Substitutions in a minibinder against a TerB family tellurite resistance protein

The target is a TerB family tellurite resistance protein from unclassified Ignavibacteria.

Target sequence: MFTILDKSNYLKGLLIVAKMNNKIEDGEKDIISSASSRFGFSQDFINETIQNILANDFVPNTPIQFSKPAVAQEFIGECLKLVISKENPAPRELLWLSEVAKINKLENEWFLKEKRSLQKKK

Starting binder sequence: LKVNMEGLTPKQREMVLERIAEMYFREFLNRMDEKVGKIAKRYAKKAKKLGNDKKKLKKLDKEMQKEFVKLWRKELKKFEKAVIEAEAEN

In silico complex, binder last:
């Protein structure tokens, strides 16, 4: 169950992860839009948010705390799919996601297992 | 913000809350655009007085970036509080 703040933070978190490489590919935009539309946000709002967040060099990348660990698990899984799908994934993104897991009281072993599981899918 | 939720299904209530969250986030973006512009204008005036002094210009830029980050955190907290209150009230 996602609170409205969880949904907003989920979108913000996806944009933070995507921005860490200083660019957002078209495929990443599609993933962000699809995930955000799932939460009932309008396409106009999603497009506005993408443009405004990406244009801002001063956006802090503080790890995000969700209302429940289960929400954080879903967020981290989606972000790992985004990050691992890149040809050359950046260590900063993986490190940030591990920090998100920690602040949401998820075990580091869970995070490493989830990462390994997604990396083996080819 | 309180909204009349009488007669709405749980899904319809969630849709209304999503529109409220969109409204507050747009307000956050508008406030950021306005206030960032004011800060940038103030620092542009200060930069003109420094001419080509690279060391002082670099220090000034760092000060401006710190103001942007502080502004972002303050305004984001206002947004988060508004959304939390709207969901709790409805």
């Amino acid at each position: 169950m996602f609170t409205i703040l969880d949904k907003s933070n989920y979108l913000k978190g996806l944009l933070i992860v995507a921005k860490m490489n200083n660019k957002i590919e078209d495929g990443e935009k599609d993933i962000i839009s699809s995930a955000s539309s799932r939460f009932g946000f309008s396409q106009d709002f999603i497009n506005e948010t993408i443009q405004n967040i990406l244009a801002n060099d001063f956006v802090p990348n503080t790890p995000i705390q969700f209302s429940k660990p289960a929400v954080a698990q879903e967020f981290i899984g989606e972000c790992l799919k985004l990050v691992i799908s890149k040809e050359n994934p950046a260590p900063r993104e993986l490190l940030w996601l591990s920090e998100v897991a920690k602040i949401n009281k998820l075990e580091n072993e869970w995070f490493l297992k989830e990462k390994r599981s997604l990396q083996k899918k080819k | 913000l309180k909204v009349n939720m009488e007669g709405l299904t749980p899904k319809q209530r969630e849709m209304v809350l999503e529109r409220i969250a969109e409204m507050y986030f747009r307000e956050f973006l508008n406030r950021m655009d306005e206030k960032v512009g004011k800060i940038a204008k103030r620092y542009a005036k200060k930069a003109k007085k420094l001419g080509n002094d690279k060391k002082k210009l670099k220090k000034l830029d760092k000060e401006m970036q710190k103001e942007f980050v502080k502004l972002w955190r303050k305004e984001l907290k206002k947004f988060e509080k508004a959304v939390i209150e709207a969901e709790a009230e409805n």

All structures and binding effects described here are computed predictions, and none has been measured.

1. With F68L+L76E, the predicted interface is far better than that of the starting design. Both positions lie on the binder's second helix. L76 only rests against target K12, whereas E76 keeps that contact and adds a salt bridge. L68 packs against target F58 as the larger phenylalanine did, and binder F25 gains contact with target S8 and L11. The new charge pair is a plausible cause, although neither substitution is tested alone. Both are carried forward in the running best.

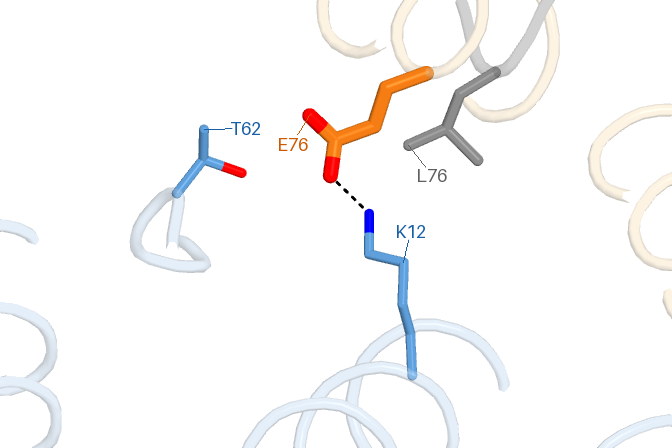
L76E beside target K12 and T62, with the old side chain in gray, the new one in orange and target residues in blue. Each close-up shows one of several predicted models, with close polar atoms joined by dashes; the text counts only contacts that most of the models share.

2. D33G is predicted to be binding-neutral. On the first helix, D33 only grazes target N56, and glycine does the same. The aspartate side chain appears to contribute little at this edge of the interface, and the running best is unchanged.

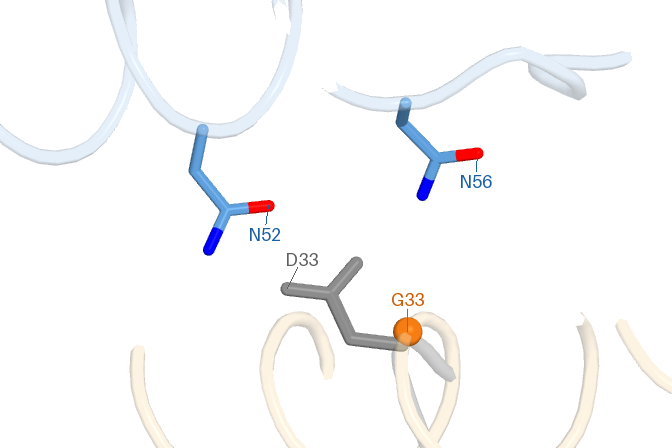
D33G with target N52 and N56.

3. With V69I+E87R, the modelled association with the target seems to deteriorate sharply. In the running best, both residues sit on the second helix: V69 lies against target F58, while E87 packs against target I4 and hydrogen-bonds to its backbone. The variant cannot be placed reliably on the target, so its contacts are unknown. Arginine cannot accept a hydrogen bond as a carboxylate does, and isoleucine adds bulk, so either could be responsible. Neither is kept.

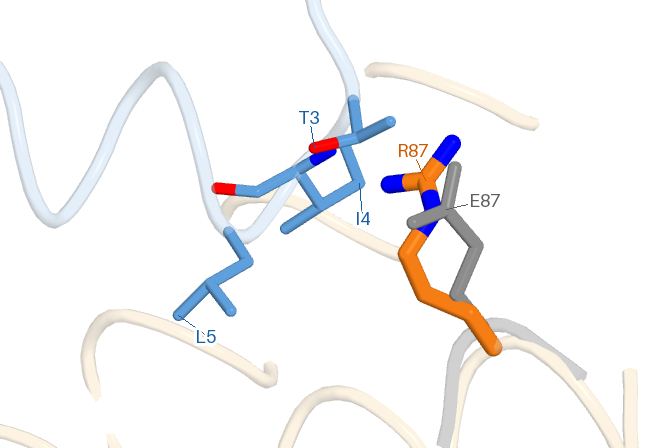
E87R near target T3, I4 and L5, with the variant laid onto the earlier design's pose.

4. The D33S change seems to do nothing for predicted binding. Serine makes no lasting contact with the target, where aspartate brushes target N56. As with glycine, removing the charge has no evident cost or benefit, and D33 stays.

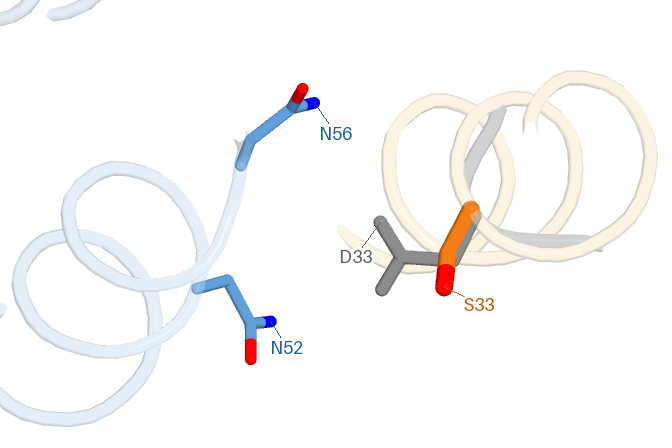
D33S with target N52 and N56.

5. The predicted interface with M32Y is likely better than that of the running best. M32, on the first helix, has no stable target contact in the running best. Tyrosine hydrogen-bonds to the backbone of target F58 and packs against target P60, while binder M64 and V69 gain contacts with target F58 and P60 respectively. A ring with a polar tip probably suits this loop, which offers both nonpolar surface and an accessible backbone. M32Y is carried forward.

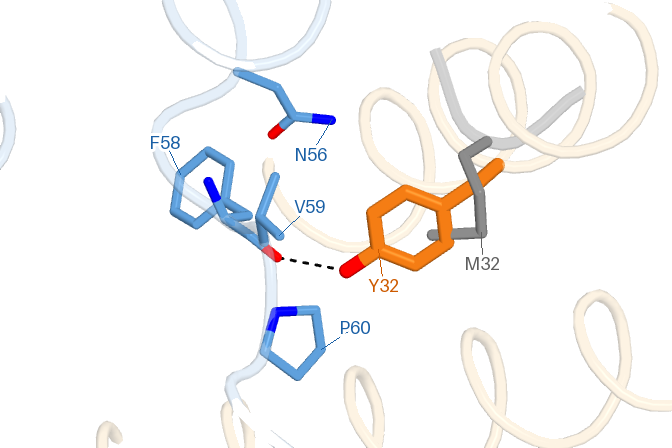
M32Y with target N56, F58, V59 and P60.

6. N30H+L68T is computed to be binding-neutral. N30, on the first helix, only skims target N52, and histidine finds no steady partner. Threonine gives up the contact of L68 with target F58, and binder V69 loses its contact with target P60. These losses have no clear cost, which suggests that the packing at position 68 is dispensable in this design. The running best stands.

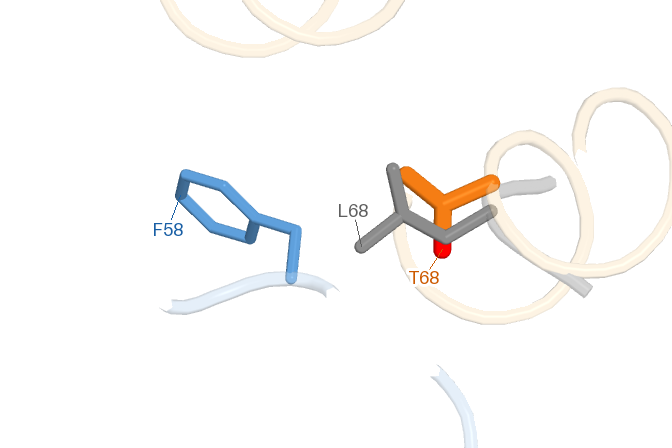
L68T with target F58.

7. With E18I+K56A, the predicted association seems to improve. On the first helix, E18 forms a salt bridge with target K7 and lies against target G40. Isoleucine trades these for packing against target I4 and F41, nonpolar side chains that plausibly suit a branched hydrocarbon better than a carboxylate. Binder position 56, on the second helix, has no sustained target contact as lysine or alanine. The contacts point toward position 18, but the two effects are not separated. Both substitutions join the running best.

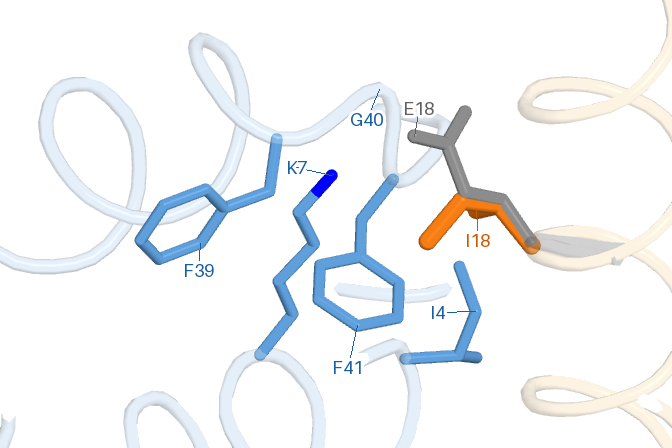
E18I with target I4, K7, F39, G40 and F41.

8. The M64L change seems to make no difference to modelled binding. M64, on the second helix, packs against target F58, which the shorter leucine only just reaches. Binder Y32, V36 and L68 also meet that ring in the running best, which may be why a looser fit here is tolerated. M64 is retained.

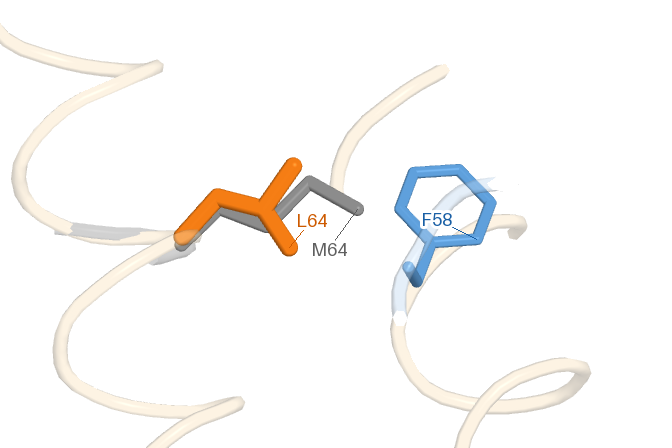
M64L with target F58.

9. With E80D, the predicted interface is likely equal to that of the running best. Either acid packs against target L5 from the second helix, so the extra length of glutamate appears unnecessary. Elsewhere, binder R26 gains packing against target E48 and binder R73 against target T62, without a clear benefit. The substitution is not carried forward.

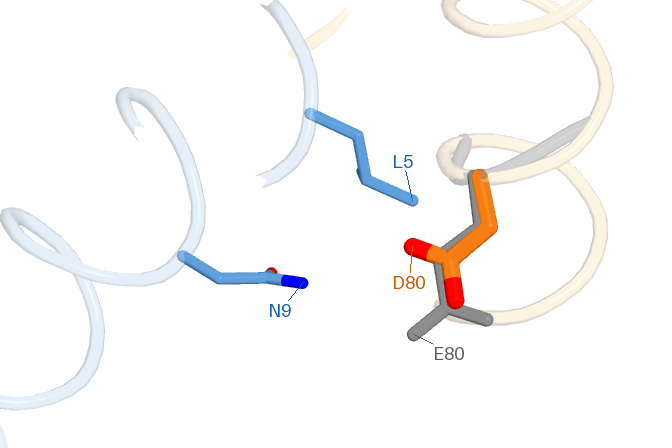
E80D with target L5 and N9.

10. E22Y+F25Q is a large loss for predicted binding. Both positions are on the first helix. Y22 preserves the packing of E22 against target F41 and F45 and its hydrogen bond to the target S42 backbone, and adds a bond to the target G40 backbone. Q25 hydrogen-bonds to target S8 but abandons the packing of F25 across target S8, K12, F45 and T49. Binder R19 loses its backbone bond to target G40, binder R26 its packing against target F45, and binder F79 its packing against target S8. The new polar contacts apparently cannot make up for this disruption, and the pair is dropped.

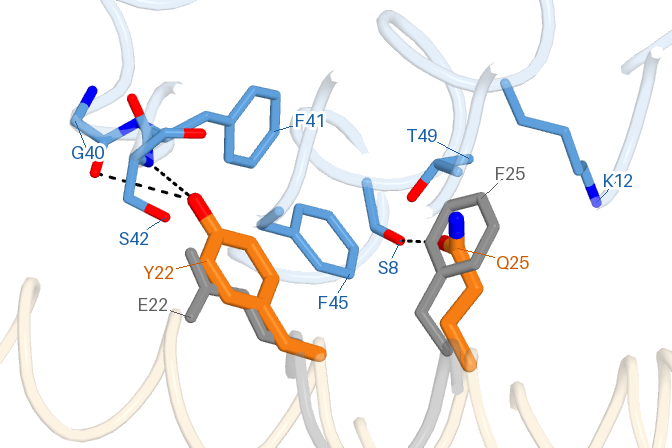
E22Y+F25Q with target S8, K12, G40, F41, S42, F45 and T49.

11. With E14L+E22K, the computed association seems to deteriorate. E14, on the first helix, forms a salt bridge with target K7, while leucine only grazes target I4 and K7. K22 still meets target F45 but loses target F41 and the bond to the target S42 backbone. Binder R19 again lets go of target G40. Each substitution removes an acid and a polar contact, so either may contribute, and neither is kept.

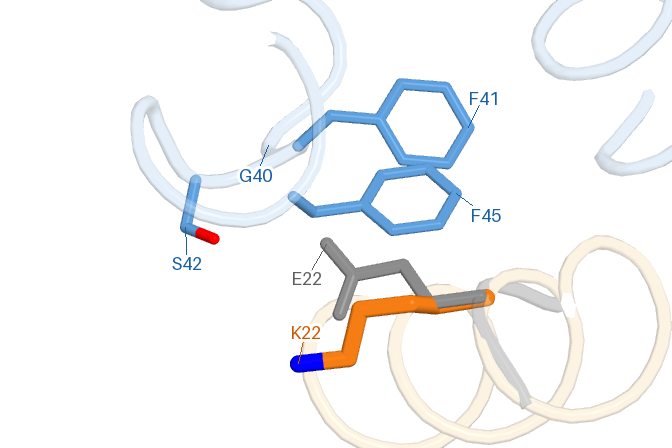
E22K with target G40, F41, S42 and F45.

12. The F25M+V36S change seems to leave predicted binding where it is. Methionine keeps the contacts of F25 with target S8 and F45, though not those with target K12 and T49. Further along the first helix, S36 exchanges the packing of valine against target F58 for a hydrogen bond to target N56, and binder Y32 gains contact with target V59. A flexible nonpolar side chain may be enough at position 25, unless the serine is offsetting a loss. The running best is unchanged.

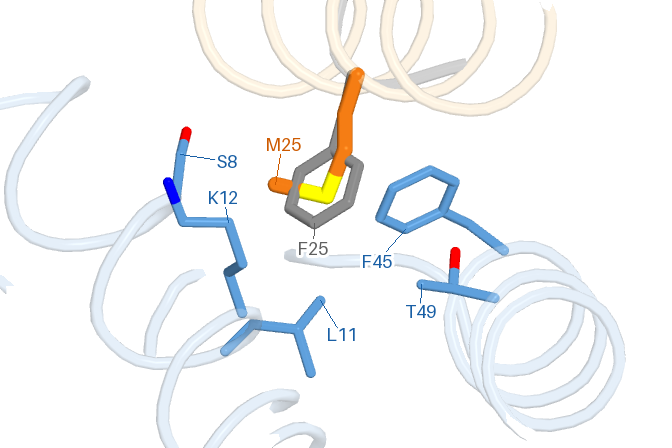
F25M with target S8, L11, K12, F45 and T49.

13. The predicted interface with I18A+E22F is likely far worse than that of the running best. Alanine touches target G40 and F41 but no longer reaches target I4. F22 packs against target F41 and F45 as glutamate does, but its ring cannot hydrogen-bond to the target S42 backbone. Binder R19 loses target G40, and binder F25 loses target S8 and F45. A bulky ring at position 22 may displace its neighbors, with the smaller residue at 18 possibly adding to the cost. Both are discarded.

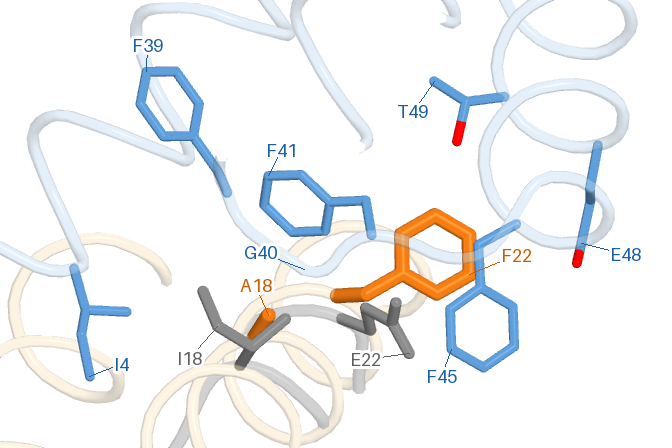
I18A+E22F with target I4, F39, G40, F41, F45, E48 and T49.

14. I18Q+E22R is a large loss for modelled binding. Glutamine stays against target F41 and hydrogen-bonds to the target F39 backbone, but gives up target I4. Of the partners of E22, arginine keeps only target F45. Binder R19, F25 and D33 also lose their contacts with target G40, S8 and N56 respectively. A positive charge about one helical turn from binder R19 and R26 could unsettle this face of the helix, although its effect is not isolated. The pair is not kept.

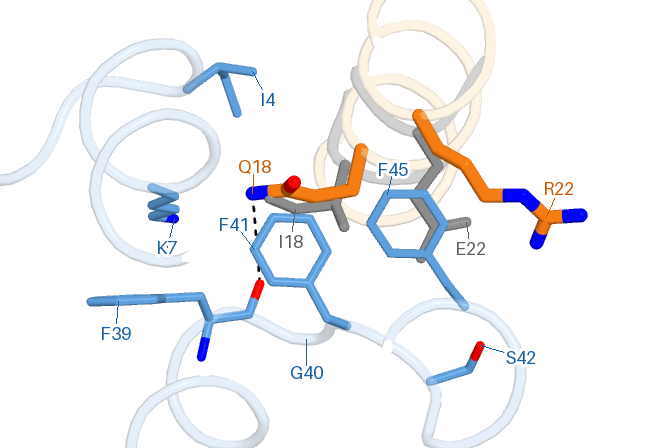
I18Q+E22R with target I4, K7, F39, G40, F41, S42 and F45.

15. With E22F+Y32F, the predicted association seems to deteriorate greatly. F22 lies against target F45 and E48, losing target F41 and the bond to the target S42 backbone. F32 packs along target F58, V59 and P60, but without the hydroxyl it loses the bond to the target F58 backbone. Binder R19, F25 and R26 lose contacts with target G40, S8 and F45 respectively. Nonpolar contact seems a poor replacement for these hydrogen bonds taken together, and E22 and Y32 stay.

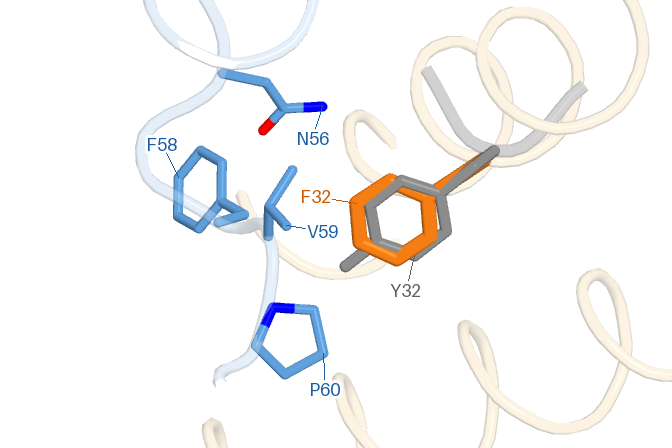
Y32F with target N56, F58, V59 and P60.

16. The E22R+F25A change seems to hurt predicted binding badly. Here R22 hydrogen-bonds to target S42 and touches target F45, but loses target F41. Alanine retains only target F45 from the broad patch that F25 covers. Binder R19 loses target G40, binder R26 shifts its packing from target F45 to E48, and binder Y32 shifts from target P60 to V59. A bond to target S42 is evidently not enough when the surrounding contacts are disturbed. Neither substitution is carried forward.

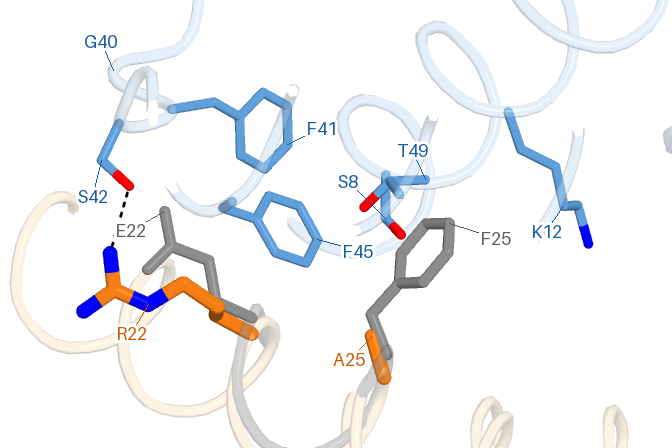
E22R+F25A with target S8, K12, G40, F41, S42, F45 and T49.

17. With R19Y+F25Y, the predicted interface is likely worse than that of the running best. R19, on the first helix, hydrogen-bonds to the target G40 backbone, whereas Y19 makes no consistent target contact. Y25 keeps target K12, F45 and T49 but loses target S8. The bond to target G40 is also missing whenever binder E22 is replaced, which suggests that it matters, though the added hydroxyl at position 25 may have its own cost. The running best stands.

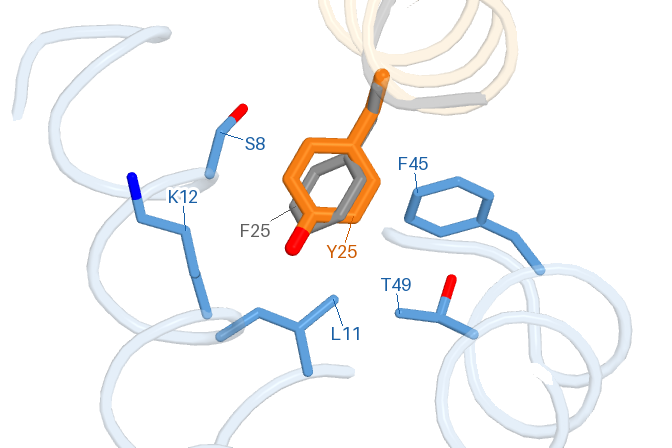
F25Y with target S8, L11, K12, F45 and T49.

18. R26L is expected to be binding-neutral. From the first helix, R26 packs against target F45 and forms a salt bridge with target E48. Leucine packs against both without the charge pair. The salt bridge may add little, or the new packing may compensate for it. R26 is retained.

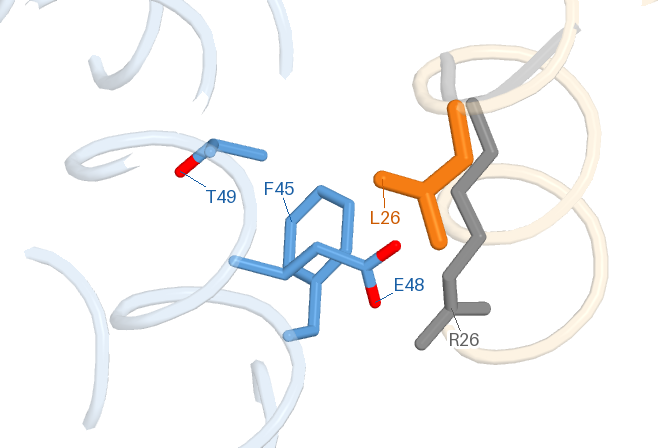
R26L with target F45, E48 and T49.

The best design overall is variant 7, which carries E18I+M32Y+K56A+F68L+L76E relative to the start. It is predicted to bind far better than the starting design, and its interface is modelled with confidence.

Final binder sequence: LKVNMEGLTPKQREMVLIRIAEMYFREFLNRYDEKVGKIAKRYAKKAKKLGNDKKALKKLDKEMQKELVKLWRKEEKKFEKAVIEAEAEN

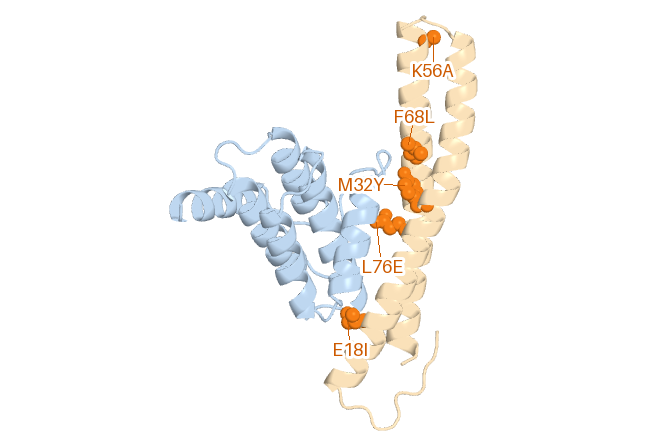
The whole final complex, with the target in pale blue, the binder in pale orange and the side chains that differ from the start as orange spheres.

The predictions favor a binder that combines nonpolar packing with hydrogen bonds to the backbone of the target's loops. On the first helix, they favor glutamate at 22, against target F41, S42 and F45, together with arginine at 19, bonded to target G40. Position 25 appears to need a sizeable nonpolar side chain, phenylalanine or perhaps methionine, spanning target S8 and F45. Isoleucine at 18 suits target I4 and F41. Tyrosine at 32, against target F58 and P60, is the only gain shown by a single substitution.

On the second helix, the favored design places glutamate at 76 opposite target K12 and glutamate at 87 against the target I4 backbone. Binder W72 covers target V59 and P60, while binder F79, V83 and I84 surround target L5, although these binder positions are not varied. Binder positions 26, 33, 64 and 80 tolerate the single substitutions tried, and 30, 36 and 68 tolerate theirs within pairs.

The predictions argue most strongly against aromatic or positively charged residues at binder position 22. Every such variant fares worse and loses the bond from binder R19 to target G40, though each also carries a second substitution. With the same caveat, they disfavor alanine or glutamine at 18 and 25, as well as the pairs R19Y+F25Y and V69I+E87R.